The starting design is an 86-residue helical minibinder aimed at a bacterial PilZ domain-containing protein.

Target sequence: MNDSNVLEKEKKLTDRLIQAISKLSLQRKKMLEELLHEWDRLDYREDSRIPCFFPVDYSTADRVYQDFINNLSNGGVFIETSASLREGQAISLIFTVPNLQNSFKISGTIVRTERDGIGVKFTKKLTSYQKELINSAIRPK

Starting binder sequence: MLERFLALPPNEENAKKKVRILRKYIEFIEEQKREKGVSEKAYRAYLNMAKKIIENLEKPEWRKLLTEEDKKTLEELKKKYEELKQ

The predicted pose of the binder on its target:
């Protein structure tokens, strides 16, 4: 019920935007298109993956695990594990980055399971600052 | 951390896991060296982590849990580690 209300409001907003866009001059449509492309470029940069191989402690409702993460983005990680885990499980992570004293404590949800591990989507994306801190610690200058 | 991973209870499943993780660690370091994808400081930190896993697996309580295949793999990975350390 609450999801249906949110989707209906979003659909009405989308319909209003489509109507408004159809009335724009060609020049203003092109300006809007350029703005939308700029948003896509910013999102792409924030979602880029950093190659990594960090130790991670993580937990589900039932158990605690010690494994390694690879491929970090602002929105998620992949955890190298053979553990029997399922999509949809809530998960809490703590990992450290080599060369940093900082640890990162993050909540997420398992969104993909594979033979070698699991893909985790973070509840809240890492900030640009947090991701840049990690990049500065491991990337060449 | 790495210390909690190293402190897993000694058993055959965890010994096999440690060898698998060491292999992936060495492969990752090799890739970063080829691509110049990490700073020298980070590269040395990764090597130090690999070194710690090797030293842990060489402890008697861990080494006795390895299959002959895993012992062969460990020796191969130790050779690669020495090459990467150069």
């Amino acid at each position: 019920m609450n999801d249906s209300n949110v989707l209906e409001k979003e659909k009405k907003l989308t319909d209003r935007l489509i109507q408004a866009i159809s009335k724009l001059s060609l020049q203003r449509k092109k300006m809007l298109e350029e703005l939308l492309h700029e948003w896509d470029r910013l999102d792409y940069r924030e979602d880029s993956r950093i190659p990594c191989f960090f130790p991670v402690d993580y937990s589900t409702a039932d158990r605690v695990y010690q494994d390694f993460i690879n491929n970090l983005s602002n929105g998620g990680v992949f955890i190298e594990t053979s553990a029997s885990l399922r999509e949809g499980q809530a998960i809490s992570l703590i990992f450290t980055v080599p060369n940093l004293q900082n640890s990162f404590k993050i909540s997420g949800t398992i969104v993909r399971t594979e033979r070698d591990g699991i893909g985790v989507k973070f509840t809240k994306k890492l900030t640009s600052y947090q991701k840049e801190l990690i990049n500065s610690a491991i990337r060449p200058k | 951390m790495l210390e909690r991973f190293l402190a897993l209870p000694p058993n055959e499943e965890n010994a096999k896991k440690k060898v698998r993780i060491l292999r992936k660690y060495i492969e990752f370091i090799e890739e970063q060296k080829r691509e110049k994808g990490v700073s020298e400081k980070a590269y040395r930190a990764y090597l130090n982590m690999a070194k710690k896993i090797i030293e842990n697996l060489e402890k008697p309580e861990w080494r006795k849990l390895l299959t002959e295949e895993d012992k062969k793999t460990l020796e191969e990975l130790k050779k690669k580690y020495e090459e990467l350390k150069q």

Nothing here is measured in the laboratory: structures and effects on binding are all computed predictions.

Three binder helices meet the target. From helix 1, L2 and F5 rest against the target's F68, and R4 forms a salt bridge with its D57. From helix 2, I21, K24, Y25 and F28 gather around the target's F53, while K17 and K24 pair with its D67 and E80. The following loop reaches the target's I138, and helix 3 covers its P55, P98 and N99. Each trial makes one replacement in the parent, the best design so far, and is judged against it.

## Trial 1: K41->Q

In the prediction, K41->Q neither helps nor hurts binding. On binder helix 3, lysine and glutamine both lie against the target's N99, so this contact seems not to need a positive charge. The parent keeps K41.

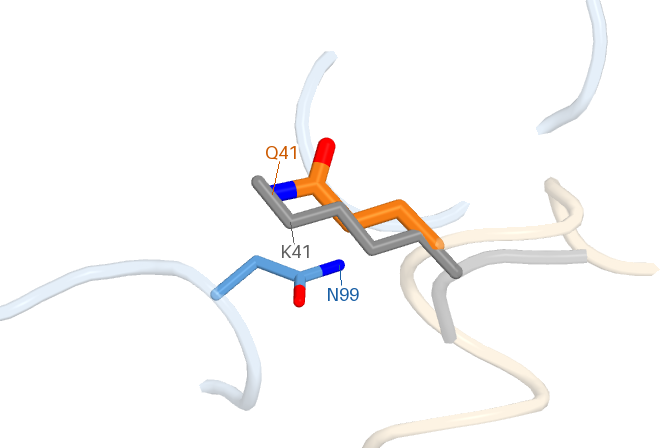
K41->Q beside the target's N99, with the old side chain in gray, the new one in orange and target residues in blue. Dashes in these pictures mark polar contacts in a single prediction; the text follows the consensus of the predictions, so the two can differ.

## Trial 2: F28->H

If the binder undergoes F28->H, its complex with the target is predicted to form about as readily. Histidine on helix 2 covers the same target residues as phenylalanine: P51, C52 and F53. The binder's Y46 also gains contacts with F53. A more polar flat ring apparently serves here, but without an advantage, so F28 stays.

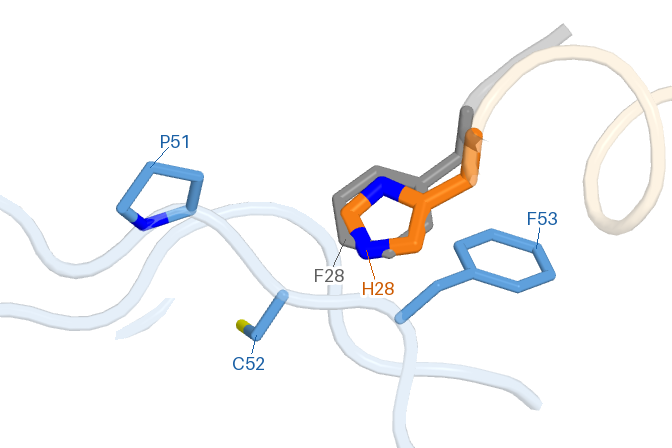
F28->H with the target's P51, C52 and F53.

## Trial 3: M49->R

Adding M49->R to the binder should make predicted binding much weaker. Methionine on helix 3 lies against the target's P55 and P98, and the arginine variant cannot be placed reliably. Two proline rings offer a charged group little compensation for leaving water, which may explain the loss. M49 is retained.

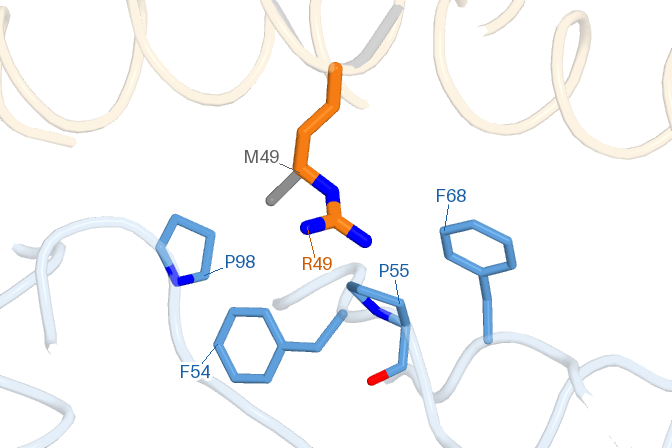
M49->R, with the variant laid onto the parent's pose, near the target's F54, P55, F68 and P98.

## Trial 4: G37->E

Introduced into this binder, G37->E is a neutral change for computed binding. This loop glycine only grazes the target's I138, R139 and P140. Glutamate remains just as peripheral and forms no salt bridge with R139. Small contact gains by the binder's V38 and K41 bring no net benefit, and G37 remains.

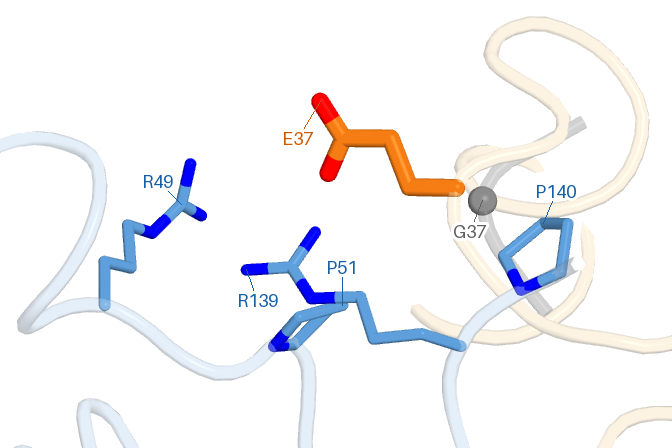
G37->E near the target's R49, P51, R139 and P140.

## Trial 5: S39->L

The S39->L variant is predicted to engage the target less strongly than the parent does. In the binder's loop, S39 makes a backbone-to-backbone hydrogen bond with the target's I138. Leucine keeps that bond and adds contacts with I138, R139 and P140, so the contacts do not explain the decline. The replacement is dropped.

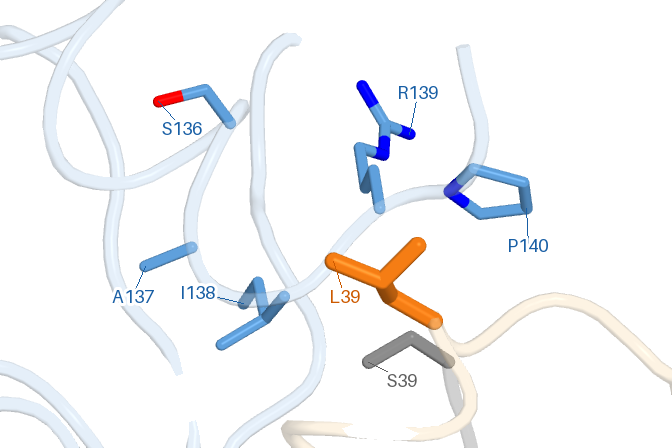
S39->L alongside the target's stretch from S136 to P140.

## Trial 6: F28->Q

Provided F28->Q is present, the binder's modelled hold on the target loosens sharply. Where phenylalanine covers the target's P51, C52 and F53, glutamine leaves the complex without a dependable arrangement. Since histidine is tolerated, polarity alone is an unlikely cause, and the missing flat ring is a more plausible one. F28 stays.

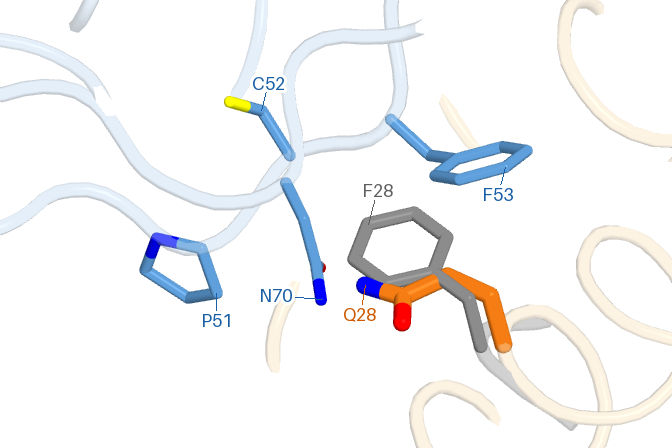
F28->Q with the target's P51, C52, F53 and N70.

## Trial 7: F5->D

Evaluated by computation, F5->D hurts binding badly. The phenylalanine on helix 1 rests against the target's Q66 and F68, whereas the aspartate variant settles into no trustworthy position. The replacement probably costs twice, removing a broad nonpolar surface and putting a charge beside an aromatic ring. The parent keeps F5.

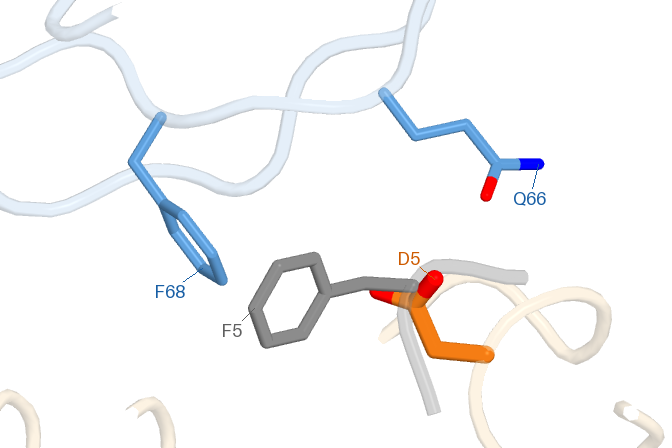
F5->D next to the target's Q66 and F68.

## Trial 8: L2->N

If the binder undergoes L2->N, the complex is expected to form less readily. Leucine near the start of helix 1 touches the target's F68, while asparagine touches P55 instead. The hydrogen bond to the backbone of the target's F53 also passes from the binder's Y25 to its Y46. Losing nonpolar cover over F68 is a likely cost, and L2 is kept.

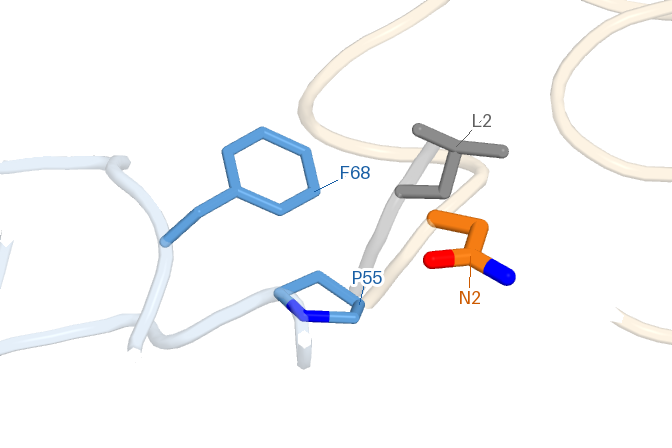
L2->N with the target's P55 and F68.

## Trial 9: S39->M

Adding S39->M should weaken predicted binding. Methionine reaches the target's P140, but the backbone hydrogen bond to I138 disappears. That loss cannot be the whole story at this position, because leucine keeps the bond and also does worse. This binder loop may simply prefer a small, polar residue, and S39 stays.

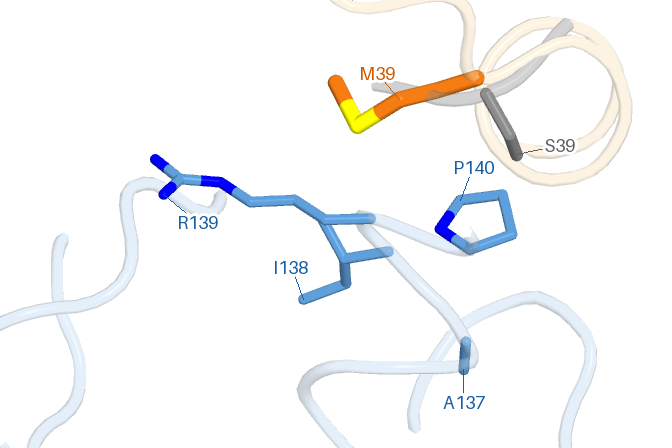
S39->M beside the target's A137, I138, R139 and P140.

## Trial 10: F5->L

Introduced into this binder, F5->L is a setback for modelled binding. Leucine still touches the target's F68 but no longer Q66, and the salt bridge from binder K17 to target D67 is lost. New contacts from helix 3 do not make up the difference. Leucine does less harm than aspartate, which suggests that nonpolar character helps but the full ring fits best. F5 remains.

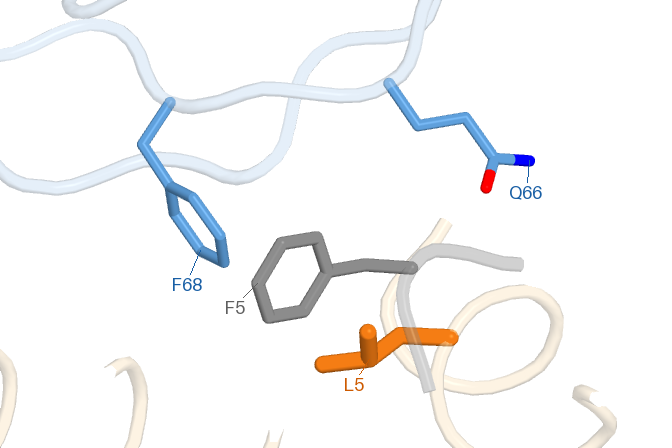
F5->L against the target's Q66 and F68.

## Trial 11: Y46->I

The Y46->I variant is expected to engage the target less strongly than the parent. Tyrosine on helix 3 lies against the target's P98, a common pairing of aromatic ring and proline. With isoleucine the placement of the binder is uncertain, so it is only an inference that a shorter, branched side chain cannot supply this contact. Y46 is retained.

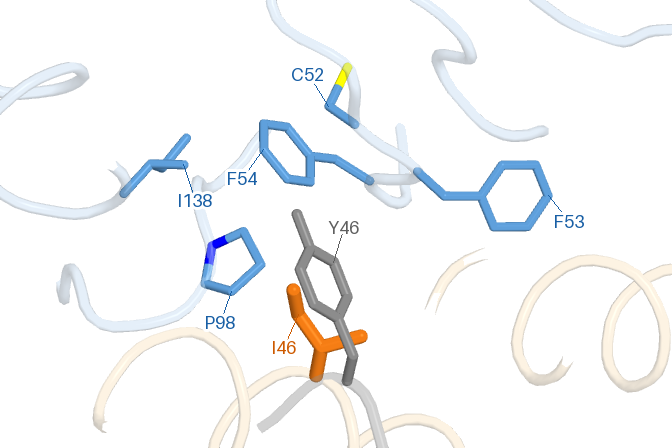
Y46->I near the target's C52, F53, F54, P98 and I138.

## Trial 12: A45->Y

With A45->Y present, the binder's predicted grip on the target holds steady. Alanine on helix 3 just skims the target's P98 and N99. The new tyrosine sits against P98, but the neighbouring Y46 gives up P98 and meets the target's F53, so one ring seems to substitute for another. A new salt bridge from binder K24 to target D116 does not tip the balance, and A45 stays.

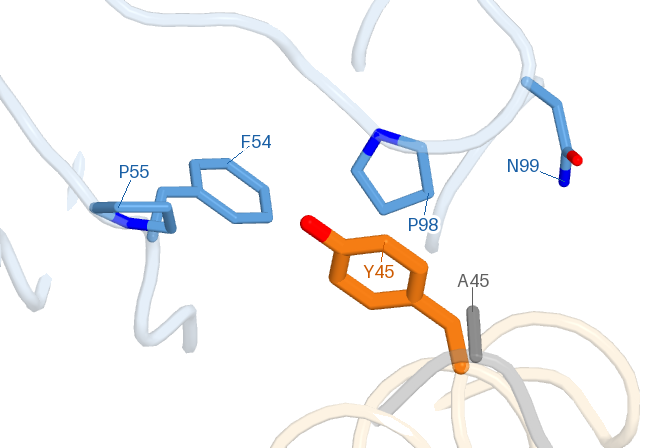
A45->Y with the target's F54, P55, P98 and N99.

## Trial 13: R4->K

When binding is computed for R4->K, the replacement neither helps nor hurts. Lysine on helix 1 preserves arginine's salt bridge with the target's D57. The two long, positive side chains appear interchangeable here, and the starting design is still the parent.

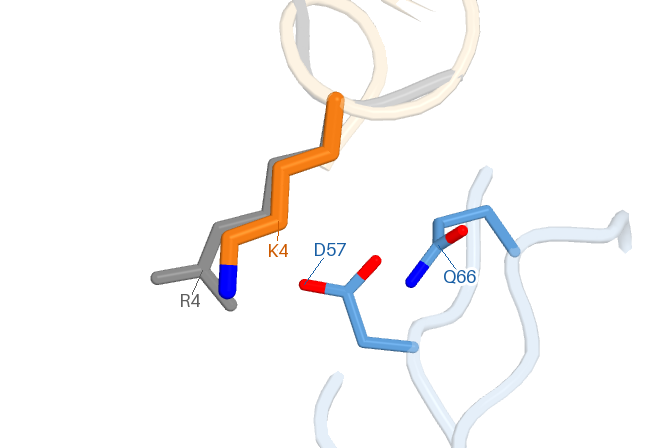
R4->K near the target's D57 and Q66.

## Trial 14: K24->R

If the binder undergoes K24->R, the complex is predicted to form more readily. Both residues extend from helix 2 along the target's F53 and form a salt bridge with its E80. Arginine gains no new partner, so the contacts alone do not account for the improvement. Its flat guanidinium group may suit a spot that offers both a ring and a carboxylate. This variant becomes the parent.

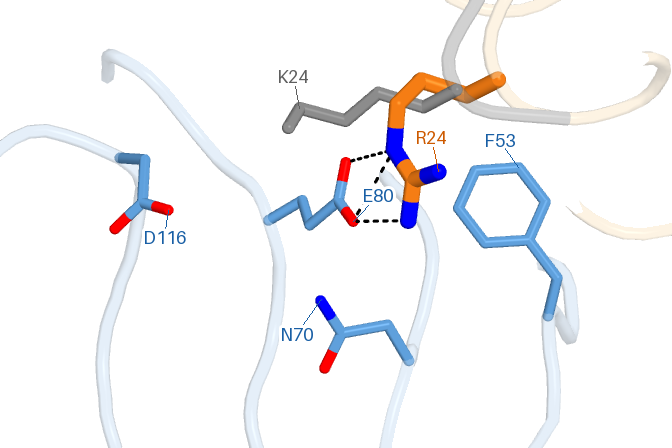
K24->R with the target's F53, N70, E80 and D116.

## Trial 15: Y46->V

Adding Y46->V to the new parent should make modelled binding far weaker. Here the binder's Y46 touches both F53 and P98 of the target, and valine yields no convincing complex. As with isoleucine, a short, branched side chain probably cannot span the space that the ring fills. Y46 stays.

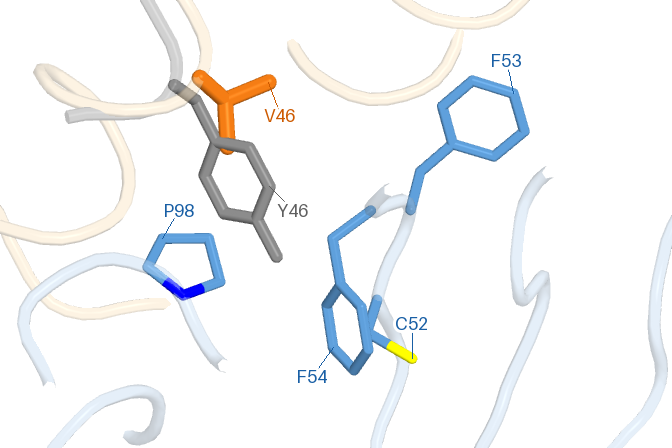
Y46->V near the target's C52, F53, F54 and P98.

## Trial 16: R4->S

Introduced into this parent, R4->S is an improvement for predicted binding. Serine trades the salt bridge with the target's D57 for a hydrogen bond to the same residue, and the binder's M1 gains contact with the target's V56. Compared with arginine or lysine, a short polar side chain may let the start of helix 1 settle more closely. S4 is carried forward with R24.

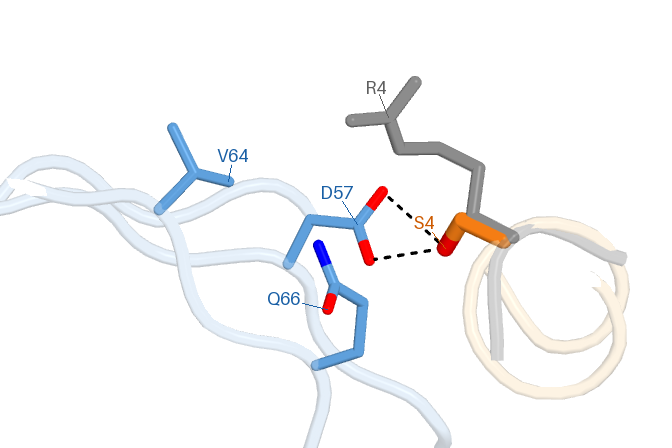
R4->S beside the target's D57, V64 and Q66.

## Trial 17: Y25->L

The Y25->L variant is computed to engage the target more strongly than the parent does. Tyrosine on helix 2 touches the target's F53 and F68 and hydrogen-bonds to the F53 backbone, while leucine keeps only the nonpolar contact with F53. Elsewhere, binder M49 reaches target F68 and binder A45 meets target N99. The binder's M1 trades contacts with target P55, V56 and F95 for a backbone hydrogen bond to D57. The smaller residue may let its neighbours fit better, and L25 joins the parent.

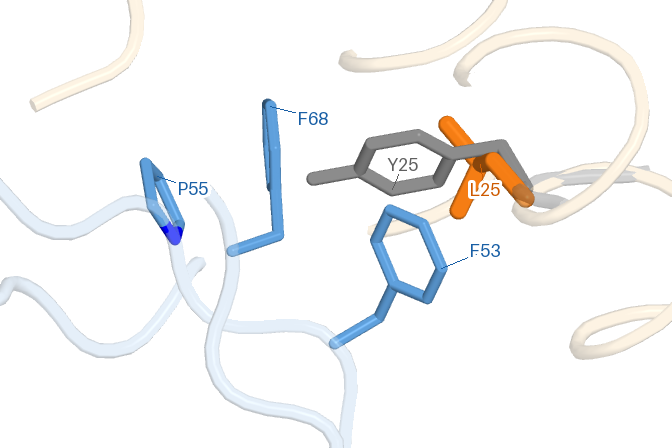
Y25->L among the target's F53, P55 and F68.

## Trial 18: L25->K

Provided L25->K is present, the binder's predicted hold loosens greatly. Lysine touches the target's F53 and restores a hydrogen bond to its backbone. However, the contacts that binder M1, A45 and M49 gained with leucine vanish, and new ones appear at V38, K41 and Y46. Tyrosine and leucine are both uncharged, so a charge in these aromatic surroundings is the likely penalty. L25 is kept.

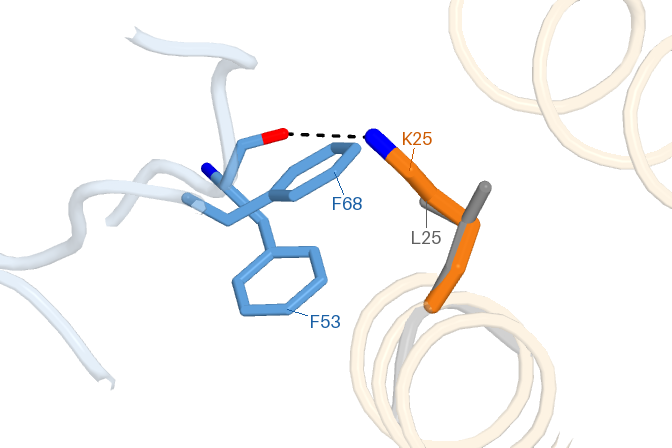
L25->K with the target's F53 and F68.

## What the target wants

The best design overall combines R4->S, K24->R and Y25->L. Its modelled interface is confident, and it is predicted to bind much better than the starting design.

Final binder sequence: MLESFLALPPNEENAKKKVRILRRLIEFIEEQKREKGVSEKAYRAYLNMAKKIIENLEKPEWRKLLTEEDKKTLEELKKKYEELKQ

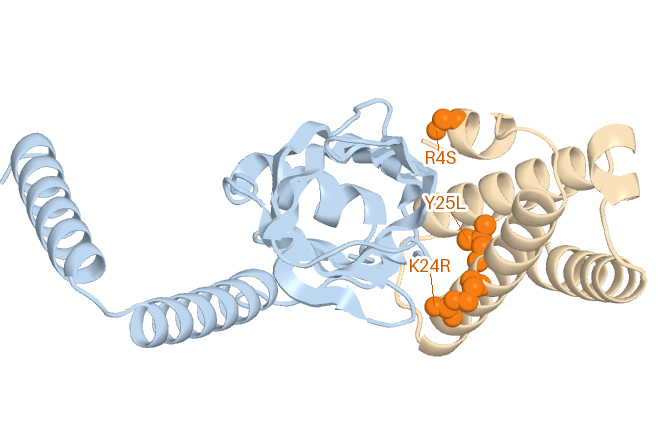
The final complex, with the target in pale blue, the binder in pale orange and the side chains that differ from the start as orange spheres.

The predictions favor nonpolar and aromatic cover over the target's F53, F68, P55 and P98. On the binder, that means phenylalanine at 5, a flat ring at 28 (phenylalanine or histidine), tyrosine at 46, methionine at 49 and leucine at 2 and 25. The binder's I21 also touches both target phenylalanines, though it is untested.

Around this core, the predictions favor arginine at binder position 24 for the target's E80, serine at 4 for its D57, and serine at 39, where the backbone bonds to its I138. The salt bridge from binder K17 to target D67 persists in the final design but is also untested. Binder positions 37, 41 and 45 each tolerate the one replacement tried, without gain.

The changes to avoid, by these predictions, are charges at binder positions 5, 25 and 49, loss of the rings at 5, 28 and 46, asparagine at 2, and bulky nonpolar residues at 39. An extra contact or hydrogen bond is no guarantee of better predicted binding: how well a side chain suits its surroundings appears to matter more.